Nanobody substitutions against a Spirochaetaceae DOMON domain-containing protein

The starting design was a nanobody modelled against a DOMON domain-containing protein from Spirochaetaceae, lying mostly framework-first across the target's strands and nearby loops. All structures and outcomes here were computed, not measured.

Target sequence: MKKKFFLILMICLLSIPAFSEQRIEEKGFILVWETEADKLVVTLSAETTGWIAFGIGATSVMRDANIIMLWVDDEMGIAMAEDHFGTGKFKHASDIDLGGSQDVQVLTGRQTEDTTEITFTIPLDSGDEYDTVLERGEVYRLLLASNKSDKITWKHNSKYAADIEIR

Starting nanobody: EVQLVESGGGLVQAGGSLRLSCAASGSISSINRMGWYRQAPGKQRVVVASITSDGSTKYSNSVKGRFTISRDNAKNTVYLQMNSLKPEDTAVYYCWLADASFIYYWGQGTQVTVSS

Predicted starting complex, target first:
Amino acid sequence: MKKKFFLILMICLLSIPAFSEQRIEEKGFILVWETEADKLVVTLSAETTGWIAFGIGATSVMRDANIIMLWVDDEMGIAMAEDHFGTGKFKHASDIDLGGSQDVQVLTGRQTEDTTEITFTIPLDSGDEYDTVLERGEVYRLLLASNKSDKITWKHNSKYAADIEIR
Amino acid sequence: EVQLVESGGGLVQAGGSLRLSCAASGSISSINRMGWYRQAPGKQRVVVASITSDGSTKYSNSVKGRFTISRDNAKNTVYLQMNSLKPEDTAVYYCWLADASFIYYWGQGTQVTVSS
Repeated sequence: MKKKFFLILMICLLSIPAFSEQRIEEKGFILVWETEADKLVVTLSAETTGWIAFGIGATSVMRDANIIMLWVDDEMGIAMAEDHFGTGKFKHASDIDLGGSQDVQVLTGRQTEDTTEITFTIPLDSGDEYDTVLERGEVYRLLLASNKSDKITWKHNSKYAADIEIR
Repeated sequence: EVQLVESGGGLVQAGGSLRLSCAASGSISSINRMGWYRQAPGKQRVVVASITSDGSTKYSNSVKGRFTISRDNAKNTVYLQMNSLKPEDTAVYYCWLADASFIYYWGQGTQVTVSS
């Protein structure tokens, strides 16, 4: 179905730009991203009621990635975010603990019985030494992860990685 | 541009009280929600309290009955009255607001230290 439908859309390129949306659906993650002025607007959904994570700009596993940890607070139903930095292949720390700043902005978040979905923004260039500068037309390493718990740990239950273009 | 200026942090003994204030200045078209969160070093940040544009309040279970969020519409100011303070309330407290366009603005934080 997908392959045949995709071919049909390619034939109709002049009438509908069917694949302009920047989107990934893999391993229970749904990610949509779009540039808007000086910001990247991101919607991330995963099959969990725990934390979800978006990382971009890794050079080796998690090293050098700007990592956004996201969750919906169980008590108040408010979406929360922490800006982290990949300090090594298998470790990350909060930007605040490293002397940086928190530049993530949460727009909306909701949690169902089995799914968390959060929309947030990050600046393309925060001016922070701990954030990757994102340039339109460039390709970056994407990391997605999730966990069953809202407690931020290095362990995750599910993960996905790819290279994406920021258009 | 909107700026948030926090005040009222400090050192206090357990059982004491502090009142935090956060004044918003600049071009504010409409406020959707205001609130406070806190973060201790090496700990995950947690939401403390929030107040909506219609005045509805919410509190985390750890502060219910001890903390009160309120606002002064004329001054675009949000307050956090913190009573019966405990050592576990020690953290940097940040205010935030979200406007009608879902743009969040943050304070730089104010330190609250509760000694035994």

Numbering is sequential along each chain, not by an antibody scheme. The binder's Tyr37, Arg45 and Val47 surrounded target Met80, while its Gln44 lay against target Trp71 and Ile152. Its CDR2 reached target Met76 through Lys58, and its CDR3 met target Gln105 and Val106 through Tyr104. Each binder mutant was compared with the template, the best design at that point.

The first mutant changed tyrosine 59 to histidine, phenylalanine 102 to glutamine and tyrosine 104 to aspartate. Tyr59 had grazed target Met76 and Phe102 target Leu107, while Tyr104 had rested on target Val106. Against the template, predicted binding was far weaker. No reliable placement emerged; a carboxylate may have been a poor neighbour for the valine.

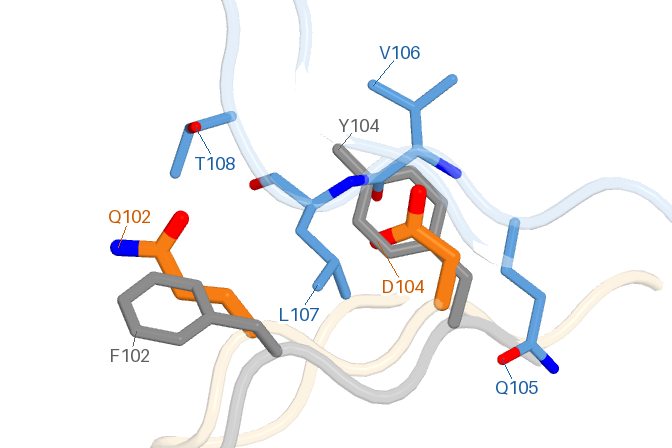
Tyrosine 104 to aspartate and phenylalanine 102 to glutamine, overlaid on the template's pose near target Gln105 to Thr108, with old side chains gray, new ones orange and target residues blue. These views use one predicted model apiece and draw its polar contacts as dashes; a bond that most other predictions lack is treated as absent in the text.

Tyrosine 104 to tryptophan enlarged the ring on target Val106, at a residue whose backbone hydrogen-bonded to target Gln105. The computed outcome was negative for binding. The docking became uncertain, perhaps because the rigid indole was too broad for the site.

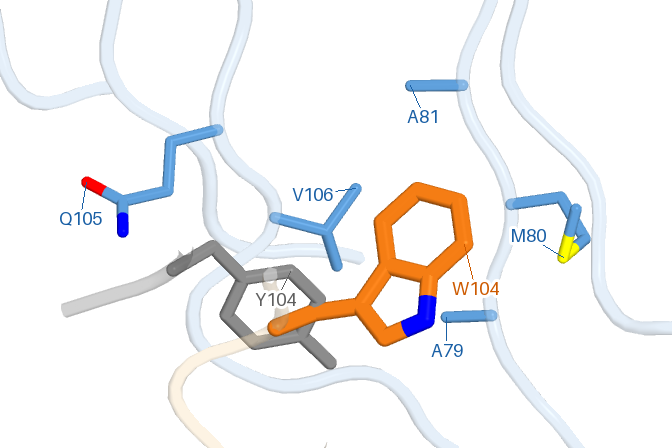
Tyrosine 104 to tryptophan near target Ala79, Met80, Gln105 and Val106.

Serine 50 to arginine, lysine 58 to proline and phenylalanine 102 to tyrosine came together. Lys58 had leaned on target Met76, which Ser50 only brushed, and Phe102 had skimmed target Leu107. In this mutant, predicted recognition of the target was much poorer. No dependable complex resulted. Proline may have distorted the binder's strand, though its effect was not isolated.

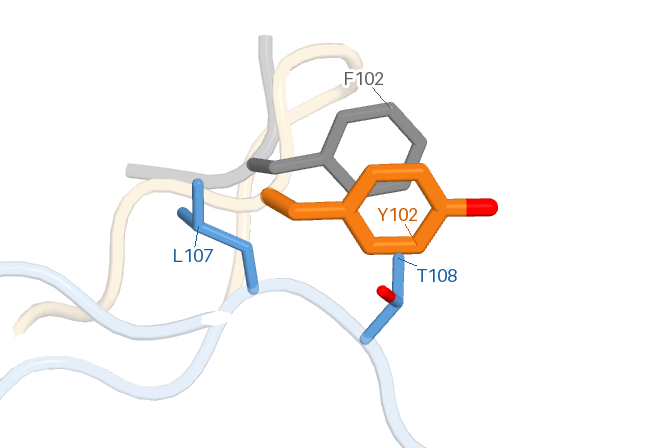
Phenylalanine 102 to tyrosine, overlaid on the template's pose beside target Leu107 and Thr108.

The next mutant took serine 50 to threonine, isoleucine 103 to arginine and tyrosine 104 to asparagine. Ser50 and Ile103 had lightly touched target Met76 and Gln105, respectively, and Tyr104 had covered target Val106. Modelled binding was weaker than the template's. The binder could not be placed with confidence; lost nonpolar surface in CDR3 was one possible cause.

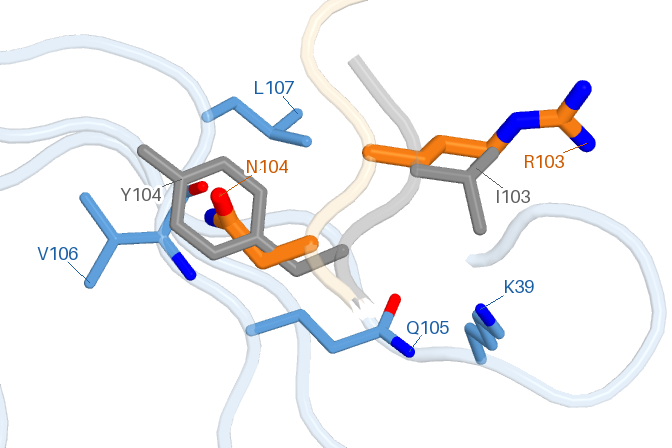
Tyrosine 104 to asparagine and isoleucine 103 to arginine, overlaid on the template's pose near target Lys39 and Gln105 to Leu107.

Lysine 58 to phenylalanine replaced the flexible chain lying on target Met76. Computed against the template, the effect on binding was negative. Aromatic rings often suit methionine, but no trustworthy arrangement appeared here.

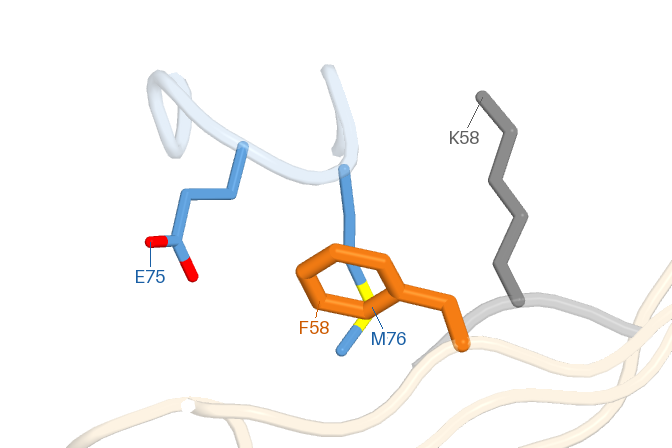
Lysine 58 to phenylalanine beside target Glu75 and Met76.

Lysine 58 to tryptophan offered target Met76 a larger ring. Recognition was predicted to be poorer, again with uncertain docking. Both aromatics may have lacked the flexibility or charge that suited this spot near target Glu75.

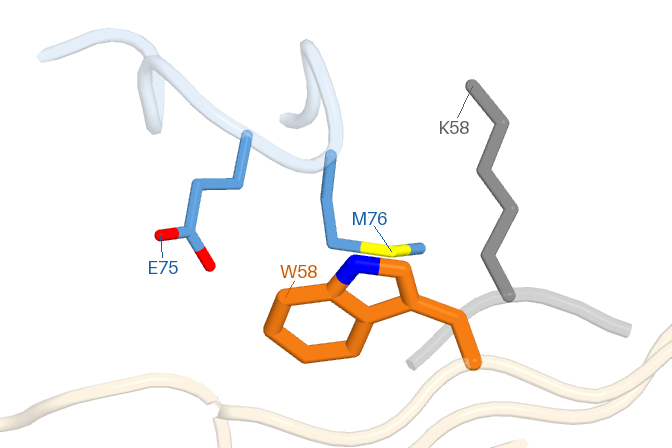
Lysine 58 to tryptophan beside target Glu75 and Met76.

Phenylalanine 102 to tyrosine, isoleucine 103 to proline and tyrosine 104 to arginine rewrote the stretch facing target Gln105 to Leu107. Predicted binding was about equivalent, and the template stayed. Tyr102 found no lasting partner, while Pro103 and Arg104 only skimmed the target strand. These sparse contacts did not explain the tolerance.

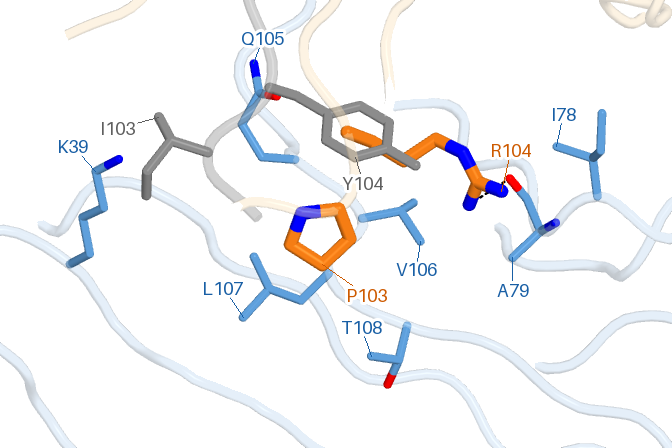
Tyrosine 104 to arginine and isoleucine 103 to proline near target Ile78 and Gln105 to Thr108.

Facing the same target strand, another mutant changed phenylalanine 102 to methionine, isoleucine 103 to glycine and tyrosine 104 to leucine. The computed outcome was essentially flat for binding, so none was kept. Leu104 nestled against target Ile78 and Val106, pairing backbones with the latter, and the Met102 backbone hydrogen-bonded to target Gln105. Leucine plausibly supplied the nonpolar surface of the lost ring.

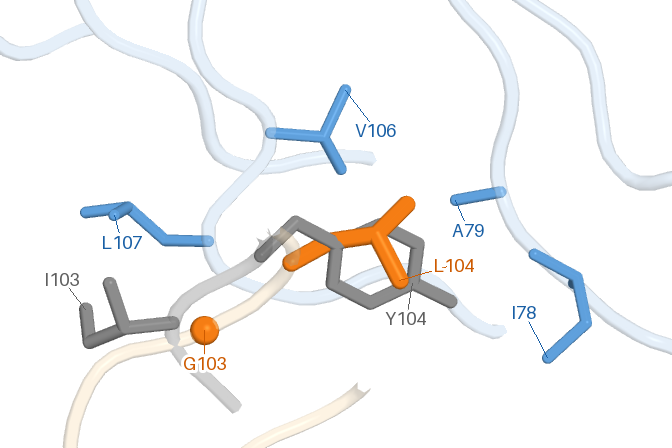
Tyrosine 104 to leucine and isoleucine 103 to glycine near target Ile78 and Val106, with the template overlaid on the new pose.

Isoleucine 103 to methionine altered a residue that had just reached target Gln105. In this mutant, predicted recognition was better, and it became the template. Met103 lay across target Leu107 and Thr108, and binder Trp106 met target Gln105, although Lys58 eased off target Met76. The longer, unbranched chain probably reached surface that isoleucine could not.

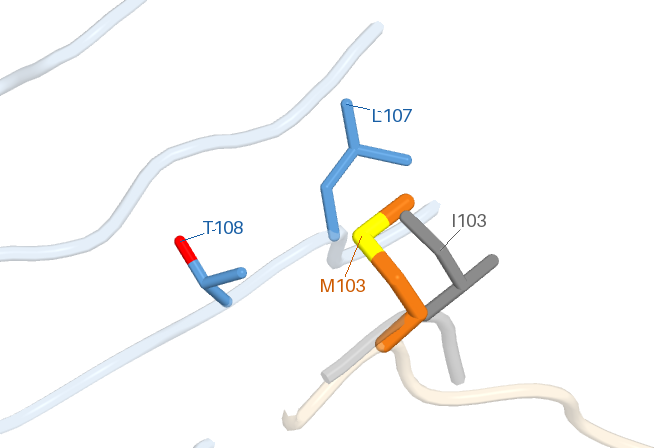
Isoleucine 103 to methionine near target Leu107 and Thr108, with the earlier binder overlaid on the new pose.

Serine 50 to tyrosine put a ring where a small side chain had brushed target Met76. Against the template, predicted binding was weaker. Tyr50 pressed on target Met76 and Ile78, and Lys58 regained its hold on that methionine, so the contacts did not account for the decline.

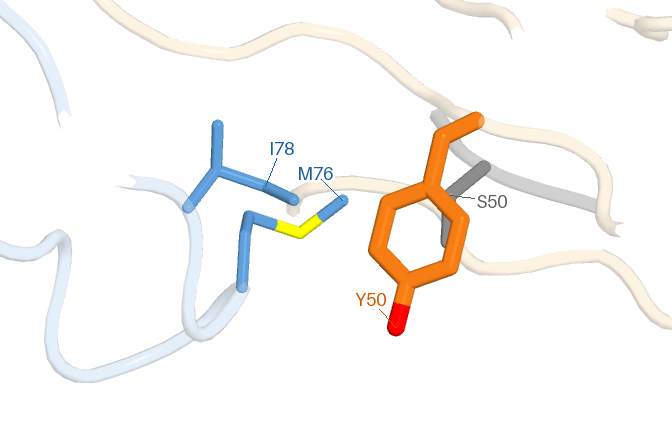
Serine 50 to tyrosine beside target Met76 and Ile78.

Threonine 57 to alanine, serine 101 to asparagine and phenylalanine 102 to tyrosine followed. Of the old residues, only Phe102 had consistently reached the target, faintly, at Leu107 and Thr108. The computed outcome was positive for binding, and all three entered the template. Tyr102 lay against target Arg110 and Ser50 settled onto target Met76, while Ala57 and Asn101 stayed clear. A ring against arginine may have helped, but Tyr102 was never tested alone.

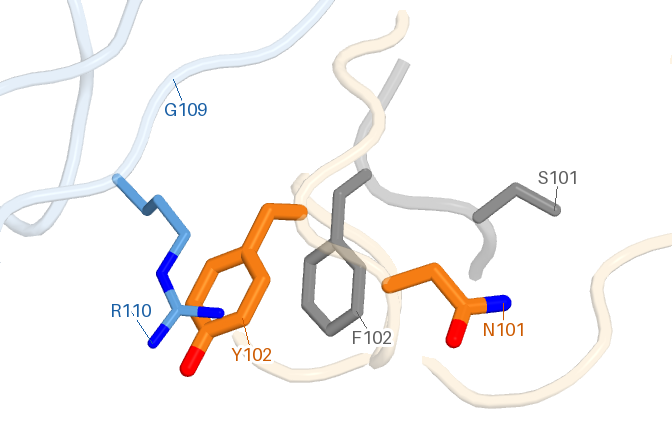
Phenylalanine 102 to tyrosine and serine 101 to asparagine near target Gly109 and Arg110.

Asparagine 32 to arginine changed a CDR1 residue with no persistent target contact. Modelled recognition was much poorer. No credible placement remained to explain why; an effect on loop shape was possible.

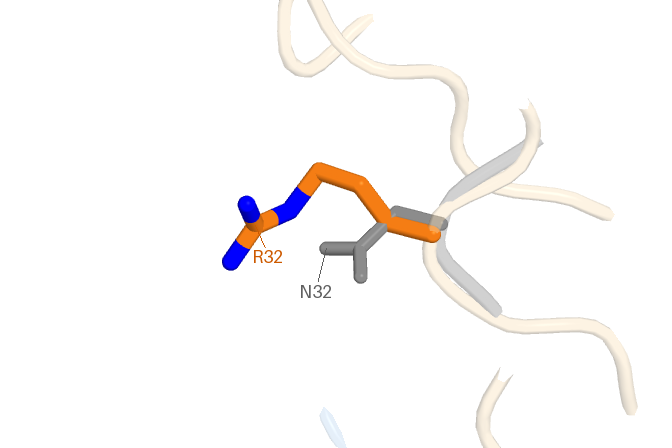
Asparagine 32 to arginine, overlaid on the template's pose, with no target residue close enough to draw.

Tyrosine 102 to phenylalanine and methionine 103 to isoleucine were combined with tyrosine 104 to asparagine. Tyr102 had rested on target Arg110 and Met103 on target Thr108. Tyr104 by now lay among target Ile78, Ala79 and Val106 to Gly109, hydrogen-bonding to the target backbone at Ala79, Leu107 and Gly109. Predicted binding was far weaker than the template's. The docking was unreliable, probably because much of CDR3's grip went at once.

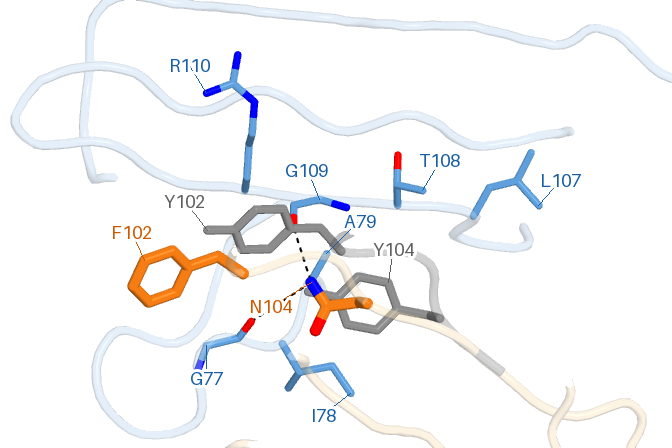
Tyrosine 104 to asparagine and tyrosine 102 to phenylalanine near target Ile78, Ala79 and Leu107 to Arg110.

Arginine 33 to serine, tyrosine 59 to tryptophan and tyrosine 102 to aspartate came next. Arg33 had hydrogen-bonded to the backbone of target Glu75 and Met76, Tyr59 had grazed that methionine, and Tyr102 had met target Arg110. The computed effect on binding was negative. The binder shifted, with Ser33 disengaged and Trp59 and Asp102 making only glancing contact. Losing either the arginine's reach or the ring at 102 could have contributed.

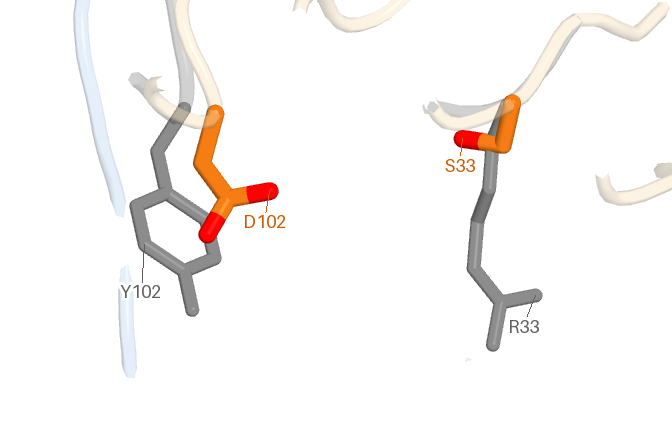
Arginine 33 to serine and tyrosine 102 to aspartate, with the template overlaid on the new pose and no target residue drawn.

Lysine 58 to arginine kept the charge of a residue now only brushing target Glu75 and Met76. In this mutant, predicted recognition was much poorer. Arg58 bonded to the backbone of target Glu75 and lay on target Met76, while binder Gln44 left target Glu82 and Ser94 for Trp71. These contacts did not explain so large a loss.

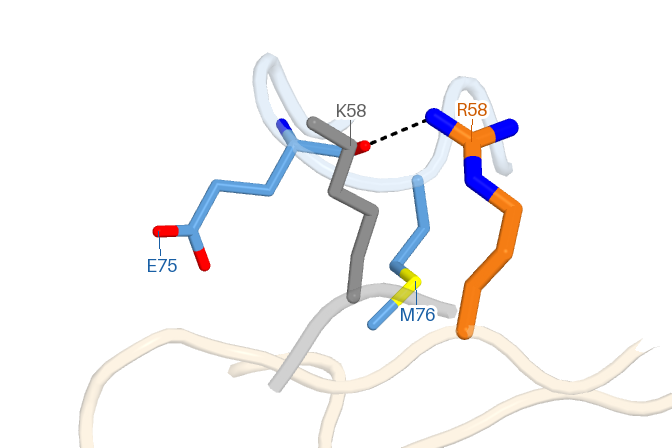
Lysine 58 to arginine beside target Glu75 and Met76.

Arginine 33 to tyrosine replaced the side chain engaging target Glu75 to Gly77. Against the template, modelled binding was far weaker. The binder moved, and Tyr33 held no stable contact. As with serine, the likely deficit was arginine's long reach for donating hydrogen bonds to backbone carbonyls.

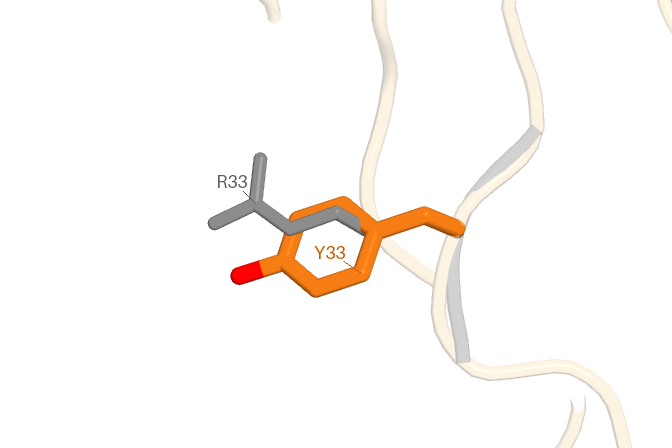
Arginine 33 to tyrosine, with the template overlaid on the new pose and no target residue drawn.

Alanine 98 to glutamate added charge at a CDR3 position with no regular target partner. The computed outcome was positive for binding, and the substitution was kept. Glu98 also stayed off the target, but binder Tyr37, Gln39 and Gly42 picked up target Met80, Glu82 and Asp97, respectively, while Arg33 and Gln44 shed some contacts. The effect seemed indirect and remained unexplained, since similar rearrangements had accompanied Arg58 and Tyr33.

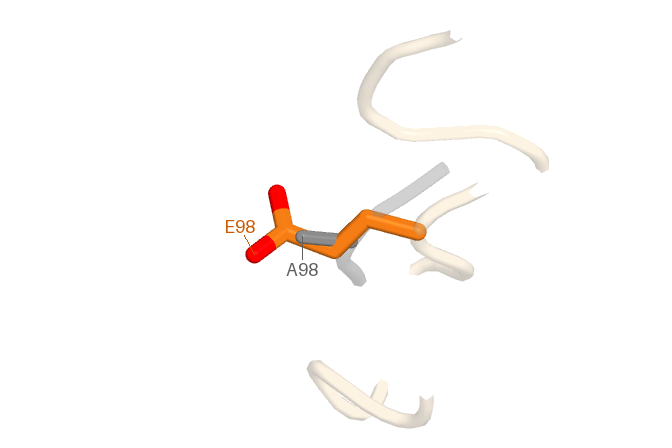
Alanine 98 to glutamate, with no target residue close enough to draw.

Serine 29 to glycine removed a CDR1 side chain that had not engaged the target. Predicted recognition was about intact, and the template stayed. Gly29 was likewise unengaged, suggesting little role at the interface.

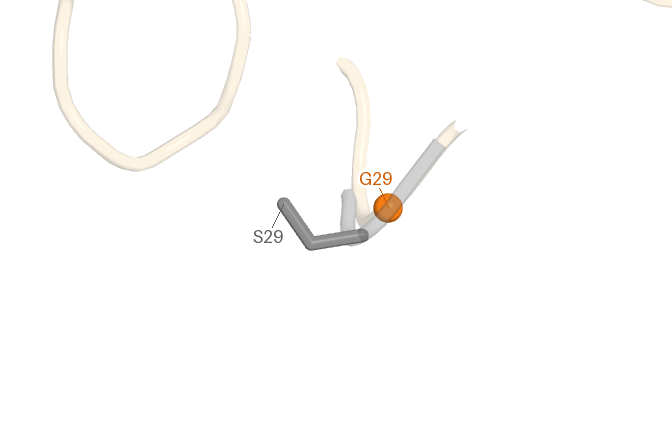
Serine 29 to glycine, with no target residue close enough to draw.

The best design overall carried threonine 57 to alanine, alanine 98 to glutamate, serine 101 to asparagine, phenylalanine 102 to tyrosine and isoleucine 103 to methionine. Its predicted binding was far better than the starting design's, with moderate confidence in the modelled interface.

Final nanobody: EVQLVESGGGLVQAGGSLRLSCAASGSISSINRMGWYRQAPGKQRVVVASITSDGSAKYSNSVKGRFTISRDNAKNTVYLQMNSLKPEDTAVYYCWLEDANYMYYWGQGTQVTVSS

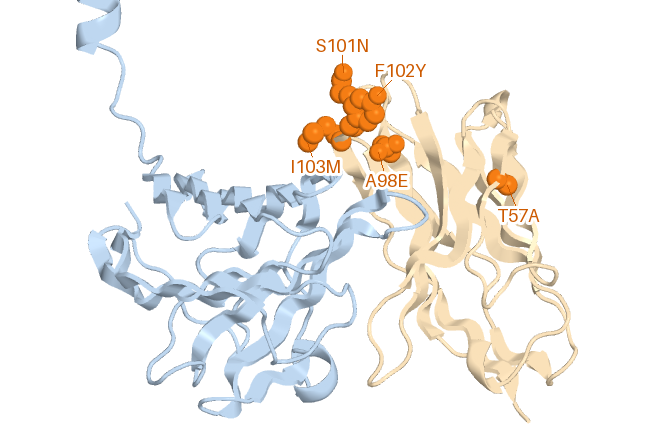
The whole final complex, with the target pale blue, the binder pale orange and side chains that differ from the start as orange spheres.

The predictions favored a binder that covered the target's nonpolar patch of Trp71, Met76, Ile78 and Met80. Binder Tyr37, Gln44, Arg45, Val47, Trp96 and Trp106 did this, though none was varied. Along the target strand from Val106 to Gly109, they favored a flexible nonpolar methionine at binder position 103 and a tyrosine at 104, able both to pack and to bond to backbone. Leucine and arginine at 104 were tolerated in early combinations. Tyr102, whose backbone finally bonded to target Thr108, was favored only as part of a group, and Glu98 helped without direct contact.

Near the target's Glu75 and Met76, the predictions favored keeping the binder's long hydrogen-bond donor Arg33, its small Ser50 and specifically lysine at 58. They argued against aromatics at those three positions, arginine at 32 or 58, tryptophan at 104, and combinations that put a short polar residue at 104.